User: The target is a DUF1877 domain-containing protein: MSPCGRLSVAPGTISGMGVRYDYFAAADDAGALARLHGDLGAVDDEFGLTGLKGADPDLILGPVEAGLTGRSVAEVEDDPRFTRLISDPQAEDRCLVTLTGTLRDALAGARPERLGQTAMTVVSGPEDSAGWDADLLADFLQRLAELSRHARVTHQQLYCLISL
The starting minibinder is: MSRKKMYVFVQFMGIIYRFFFELLEDGTTEAFIEVEGKKYRAILDKDGNFVENDDLPDEIKRLAKSKHKRFLKQLRQ

This is the structural model for those sequences.
Amino acid sequence: MSPCGRLSVAPGTISGMGVRYDYFAAADDAGALARLHGDLGAVDDEFGLTGLKGADPDLILGPVEAGLTGRSVAEVEDDPRFTRLISDPQAEDRCLVTLTGTLRDALAGARPERLGQTAMTVVSGPEDSAGWDADLLADFLQRLAELSRHARVTHQQLYCLISL
Amino acid sequence: MSRKKMYVFVQFMGIIYRFFFELLEDGTTEAFIEVEGKKYRAILDKDGNFVENDDLPDEIKRLAKSKHKRFLKQLRQ
């Protein structure tokens, strides 16, 4: 029933912004939380992915890791670190989640061709239908793989800050 | 002592969905859902099935089940 011309703007959305997804590496959960609060020096943003739209880790990273590793989505999502919330669960405008070490390692070890194939498989799968462009997802995975390679070399974990 | 509560939000297809989940004493989850200024309420069982809900579009039900799964997993930690 909603008019096609109405912008999908929720209360509290600042002009054109929407939900932001910022992927980054940190040494541990405390370091990641410090970035949320601004208490420590910034993580090296040259490898981070900031300002992304529609890149929700809970919706896309299970199928991605499953595709890269041959595991089922259920097995991947059962990992304690799969999108584990480490920030205040009642914060209404920001949350910080962890990514799995197995995802980091799978992305870091994947060749560009494999990442492109995975993006196509995920877009064609039952858990992602009309919402994804395969080329956009492939570009996202290539960039996330660069972050993952950096994180593995520097012994860091991956995180996603989700903000309004 | 404190009740198990979690606020979750996601942007999907350009639309922002906000969910507030609370685990009830009977093991079900109460969900308050806000989408484009409209508010909905639902009760989900431990398996993510809707046992009571306002008239919800199917897409909202799908997203709510997904985020409810994340909420229950978080409670196990």

Advisor: All structures and outcomes here are computed predictions, not laboratory measurements.

User: The first step makes the binder swaps Met6Phe and Ile15Gln. Met6, on strand 1, rests against target Leu85 and Pro89; Ile15, on strand 2, has no lasting contact. Does the pair help or hurt?

Advisor: It is predicted to hurt, so the starting design remains the current lead. Phe6 keeps Leu85 but loses Pro89, Gln15 stays unengaged, and the binder shifts. The rigid ring may fit less well than flexible methionine, though either swap could be responsible.

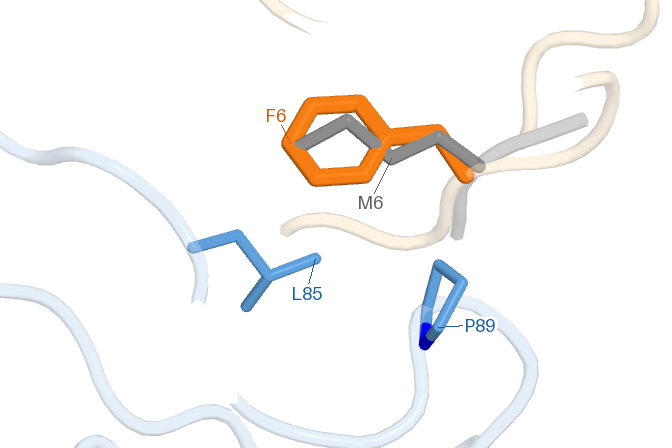
Met6Phe beside target Leu85 and Pro89, with the old side chain gray, the new one orange and target residues blue. In every panel, a dashed line is a polar contact in that particular model; the text goes by what most predictions agree on, which may be fewer bonds.

User: Binder Lys38, on strand 4, has no steady partner, while Arg70, on the helix, lies against target Asp58. Is binding diminished with Lys38Arg and Arg70Lys?

Advisor: No, predicted binding is undiminished but about level, so neither is kept. Arg38 finds no partner either. Lys70 forms a salt bridge with Asp58 and a hydrogen bond to the target's Thr83 backbone. Retaining the positive charge probably makes the change tolerable.

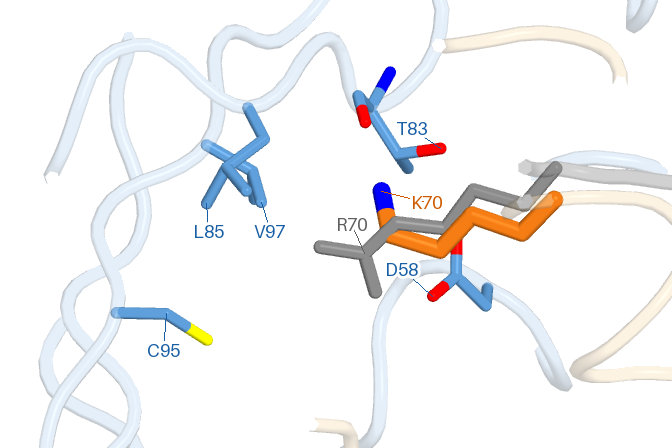
Arg70Lys with target Asp58, Thr83 and Val97.

User: Binder Ile16, on strand 2, touches target Gly18, Val19 and Leu164. On the helix, Lys73 hydrogen-bonds to the target backbone at Glu77, Asp79 and Phe82. Would a variant with Ile16Phe and Lys73Ile outcompete the current lead?

Advisor: No, it is expected to lose. The binder moves, Phe16 trades Gly18 for target Met17, and Ile73 makes no stable contact. An isoleucine side chain cannot donate hydrogen bonds, a plausible cause that this pair does not isolate.

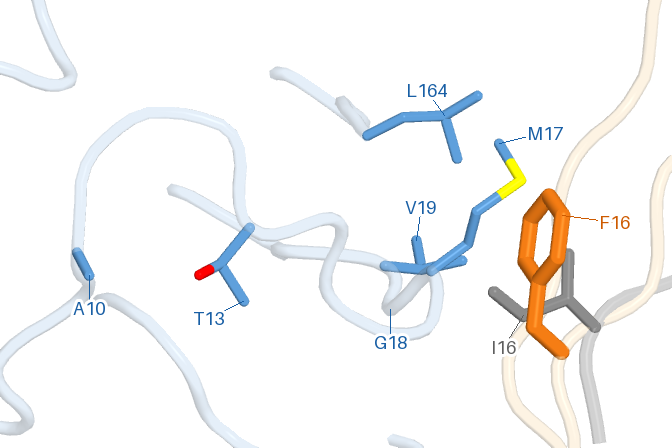
Ile16Phe near target Met17, Gly18, Val19 and Leu164.

User: Binder Met6 contacts target Leu85 and Pro89, and Arg62, on the helix, only grazes target Glu127. Assess whether Met6Leu with Arg62Leu damages binding.

Advisor: It doesn't; modelled binding is stable, and the current lead stays. Leu6 holds only Pro89, and Leu62 still just grazes Glu127. As the binder repositions, its Gln74 loses target Leu85 while its Arg70 gains a salt bridge to target Asp58, changes that may cancel out.

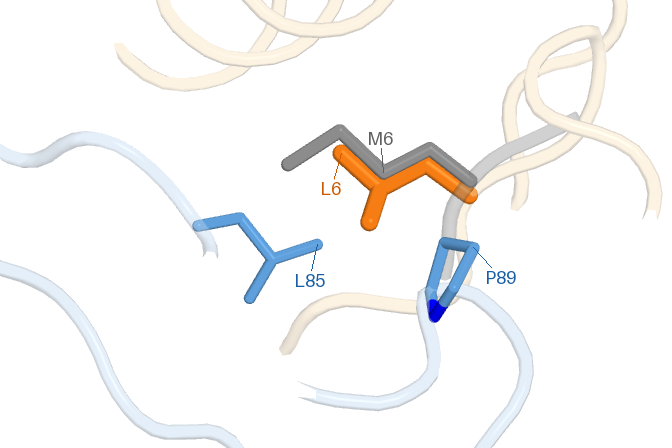
Met6Leu beside target Leu85 and Pro89.

User: On binder strand 1, Phe9 nestles among target Val19, Asp93, Arg94, Ile162, Ser163 and Leu164, and Gln11 hydrogen-bonds with target Val19 and Tyr21. Would Phe9Lys with Gln11Trp disrupt binding?

Advisor: Yes, predicted binding is severely disrupted. The binder can no longer be placed reliably, so its new contacts are unknown. A charge in a partly hydrophobic pocket could be costly, as could a bulky ring replacing glutamine.

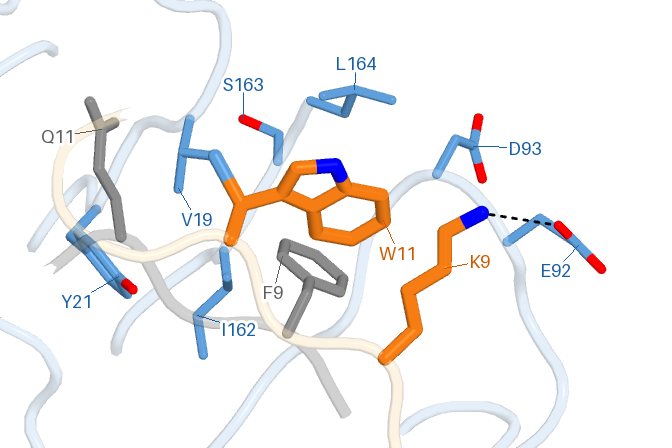
Phe9Lys and Gln11Trp with target Val19, Tyr21, Ile162 and Leu164.

User: Binder Val10, on strand 1, sits against target Asp56 and Leu59, and Met13, in a loop, meets target Gly131. After Val10Ala and Met13Phe, does the binder bind more or less avidly?

Advisor: Less avidly, the prediction suggests. Phe13 still meets Gly131, but Ala10 hardly reaches the target, and the binder settles differently. Trimming valine probably leaves a gap, although Phe13 may contribute.

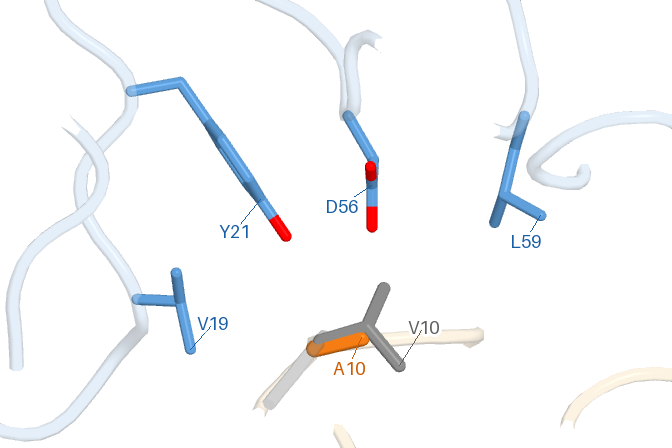
Val10Ala near target Val19, Tyr21, Asp56 and Leu59.

User: On the binder's helix, Arg62 brushes target Glu127, while Gln74 touches target Leu85 and hydrogen-bonds to its backbone. Do Arg62Tyr and Gln74Tyr help or hurt?

Advisor: They help in the prediction, and both enter the current lead. Tyr62 lies against target Leu59 and Glu127; Tyr74 gives up the hydrogen bond but covers target Leu85 and Pro89. Binder Arg70 also gains a salt bridge to target Asp58 and contact with Val97. The rings likely bury more nonpolar surface, though neither can be credited alone.

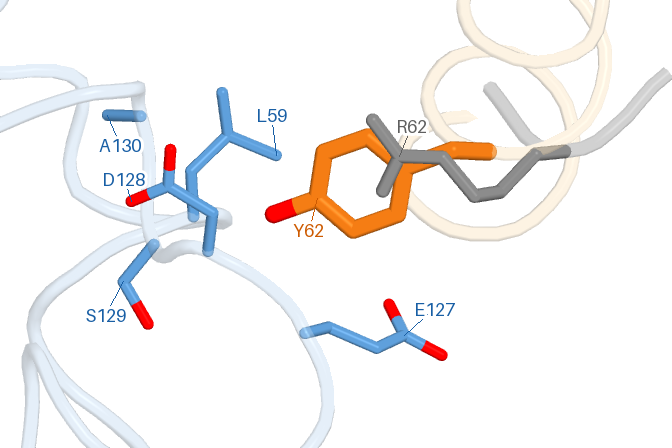
Arg62Tyr beside target Leu59 and Glu127.

User: Binder Met6 still rests on target Leu85 and Pro89, and the pocket around Phe9 now includes target Glu92. Is binding diminished with Met6Ile and Phe9Asn?

Advisor: Yes, computed binding is diminished. Ile6 keeps both partners, whereas Asn9 has only Leu164 and a hydrogen bond to the Glu92 backbone on the target. The likelier problem is that a small polar side chain leaves the pocket underfilled.

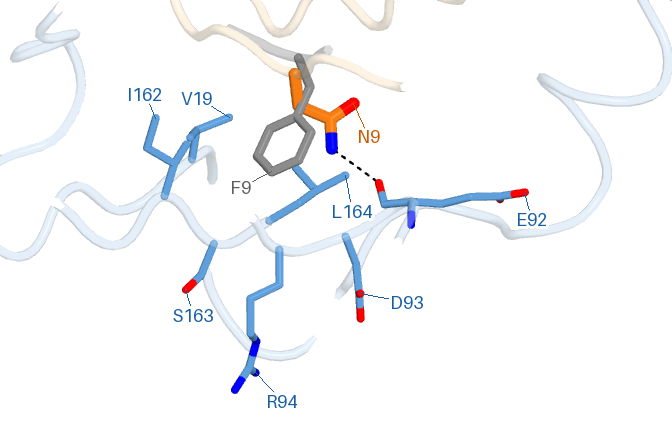
Phe9Asn among target Val19, Glu92, Ile162 and Leu164.

User: Binder Tyr7, on strand 1, pairs its backbone with target Pro89, touches Gln90 and Glu92, and hydrogen-bonds to the latter. Binder Arg70 engages target Asp58 and Val97. Would a variant with Tyr7Trp and Arg70Lys outcompete the current lead?

Advisor: No, it is predicted to lose. Trp7 keeps the backbone pairing and packing but lacks the Glu92 hydrogen bond. Lys70 retains Asp58 and reaches the target's Thr83 backbone, but loses Val97. Lysine was tolerated before that Val97 contact appeared, so either loss could matter here.

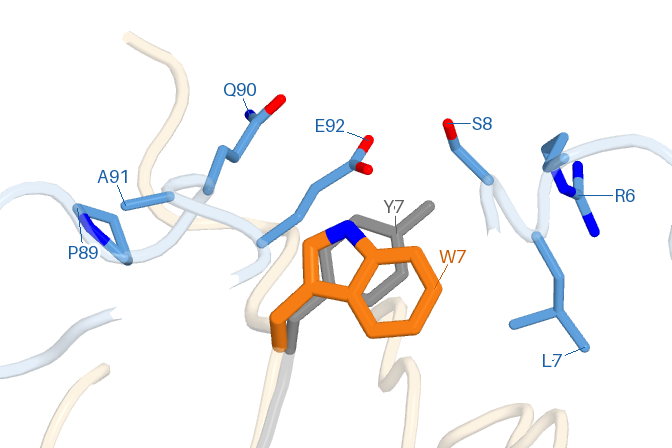
Tyr7Trp beside target Pro89, Gln90 and Glu92.

User: Binder Phe9 fills its pocket, while Ser66, on the helix, scarcely reaches target Asp58 and Leu59. Assess whether Phe9Asp with Ser66Lys damages binding.

Advisor: It does; predicted binding suffers. The binder shifts, and Asp9 touches only target Leu164. Lys66 meets Leu59 and forms salt bridges with target Glu77 and Asp128. Those gains apparently cannot offset replacing the ring with a short acid near the target's acidic Glu92 and Asp93.

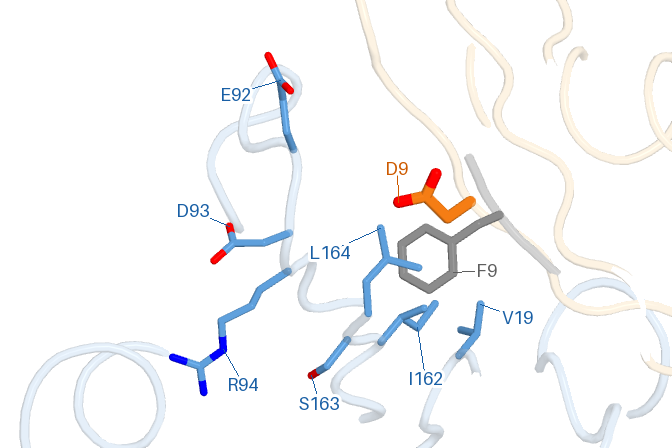
Phe9Asp among target Val19, Glu92, Asp93 and Leu164.

User: Binder Lys5, on strand 1, leans on target Gln90, and Tyr62 covers target Leu59 and Glu127. Would Lys5Phe with Tyr62Asn disrupt binding?

Advisor: Yes, modelled binding weakens. Phe5 keeps Gln90, while Asn62 hydrogen-bonds to Glu127 but loses Leu59. This suggests that nonpolar contact at position 62 is worth more than a polar bond, though Phe5 may share the blame.

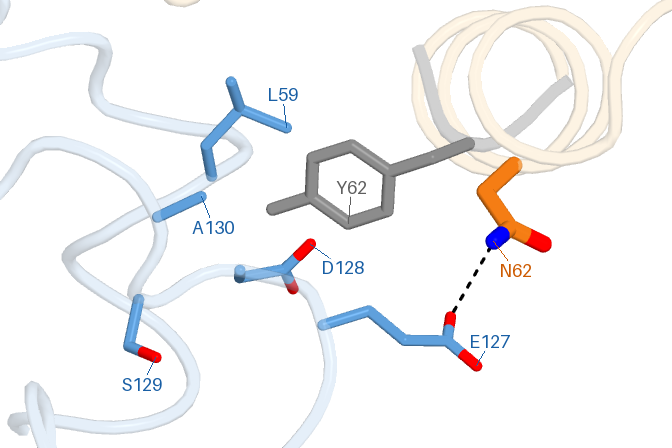
Tyr62Asn beside target Leu59 and Glu127.

User: Binder Phe9 occupies its pocket, and Ile16 lies against target Gly18, Val19 and Leu164. After Phe9Met and Ile16Phe, is binding more or less avid?

Advisor: Apparently neither; predicted binding looks unchanged, and the current lead stands. Met9 keeps every pocket contact except target Glu92, and Phe16 holds Val19 and Leu164. Methionine seems large and hydrophobic enough to replace the ring. The tolerance of Phe16 also points to Lys73Ile as the earlier liability.

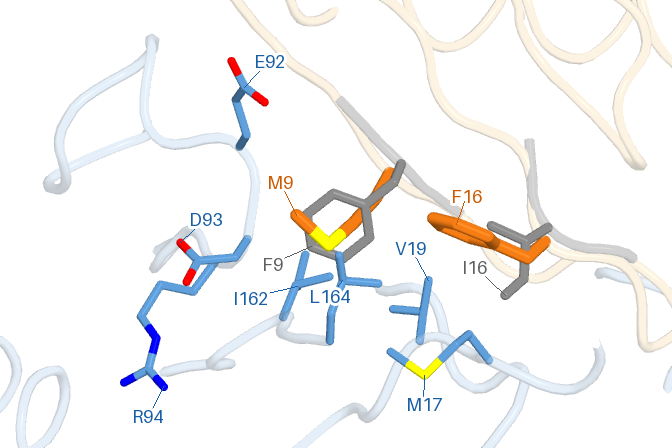
Phe9Met and Ile16Phe with target Val19, Arg94, Ile162 and Leu164.

User: Binder Ser66 skims target Asp58 and Leu59. Binder Lys73 bonds to the target backbone at Glu77 and Asp79 and touches Phe82. Do Ser66Thr and Lys73Arg help or hurt?

Advisor: They are predicted to help, and both join the current lead. Thr66 now sits against Asp58 and Leu59. Arg73 leaves Glu77 and Asp79 but keeps Phe82, adding a salt bridge to Asp58 and hydrogen bonds to target Thr83 and the Phe82 backbone. Threonine's extra methyl may fill a gap, while arginine's broad charged tip can serve several partners. Their separate shares are unknown.

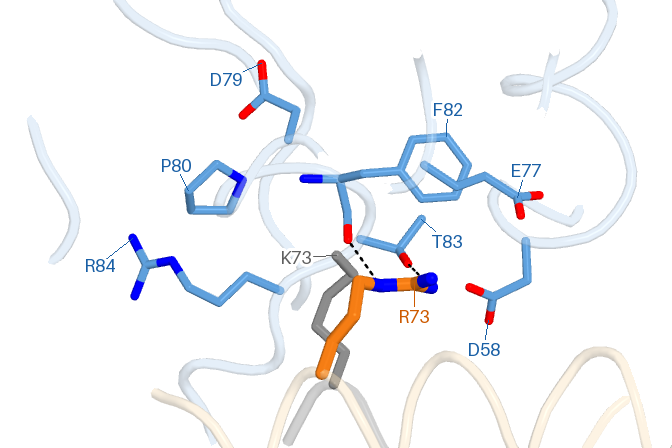
Lys73Arg with target Asp58, Glu77, Asp79, Phe82 and Thr83.

User: Binder Val10 touches target Asp56, while Asp47, in a binder loop, has no regular partner. Is binding diminished with Val10Thr and Asp47Lys?

Advisor: No, computed binding holds about level, and neither swap is adopted. Thr10 hydrogen-bonds to Asp56, and Lys47 remains unengaged. Unlike alanine, threonine preserves valine's branched shape, and its new bond may only repay the cost of shedding water.

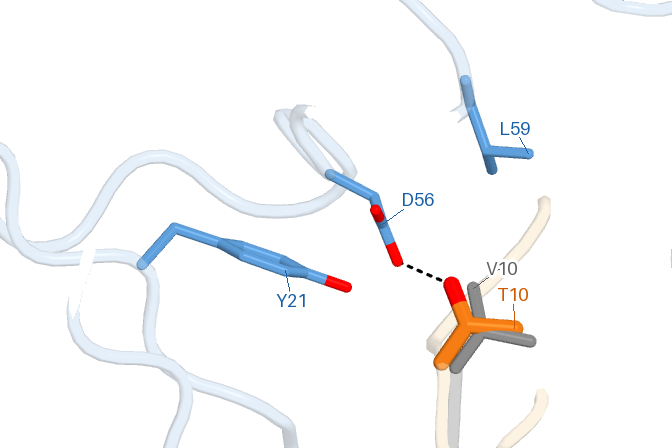
Val10Thr near target Tyr21, Asp56 and Leu59.

User: On the binder's helix, Lys69 forms a salt bridge with target Glu77, and Arg73 links target Asp58, Phe82 and Thr83. Would a variant with Lys69Tyr and Arg73Asn outcompete the current lead?

Advisor: No, it is expected to lose by a wide margin. Tyr69 only brushes Glu77, and Asn73 hardly reaches Glu77 or Phe82. Removing two positive charges from an acidic patch, along with arginine's hydrogen bonds, probably explains the drop.

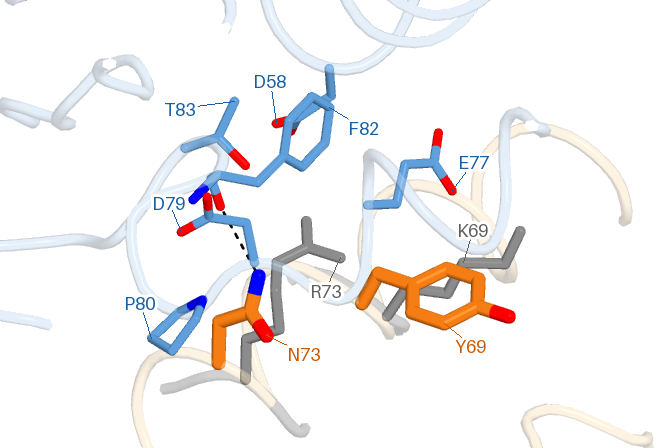
Lys69Tyr and Arg73Asn with target Asp58, Glu77, Phe82 and Thr83.

User: Which design is best overall, and what does this target want from a binder?

Advisor: The best carries Arg62Tyr, Ser66Thr, Lys73Arg and Gln74Tyr. Its interface is confidently modelled, and its predicted binding is far better than the starting design's.
Its sequence is: MSRKKMYVFVQFMGIIYRFFFELLEDGTTEAFIEVEGKKYRAILDKDGNFVENDDLPDEIKYLAKTKHKRFLRYLRQ

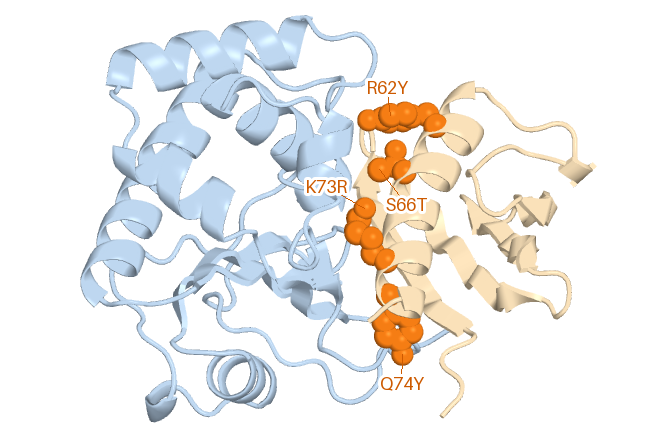
The whole final complex, with the target pale blue, the binder pale orange and side chains that differ from the start as orange spheres.

The predictions favor an interface carried mainly by the binder's first strand and helix. On the strand, position 9 wants a large hydrophobic side chain, phenylalanine or methionine, among target Val19, Ile162 and Leu164. Position 10 suits branched valine or threonine beside target Asp56. Binder Met6, Tyr7 and Gln11 are reasonable to keep, and position 16 accepts isoleucine or phenylalanine.

On the helix, the predictions favor tyrosine at 62 and threonine at 66 over target Leu59, and tyrosine at 74 over target Leu85 and Pro89. They also favor positive side chains at 67, 69, 70 and 73, facing target Asp56, Asp58 and Glu77, with arginine at 70 and 73 in the best design.

They argue against charged or small polar residues at 9, shrinking 10 or 62, and removing the charges at 69 and 73. Because the swaps come in pairs, each preference for a single position remains an inference.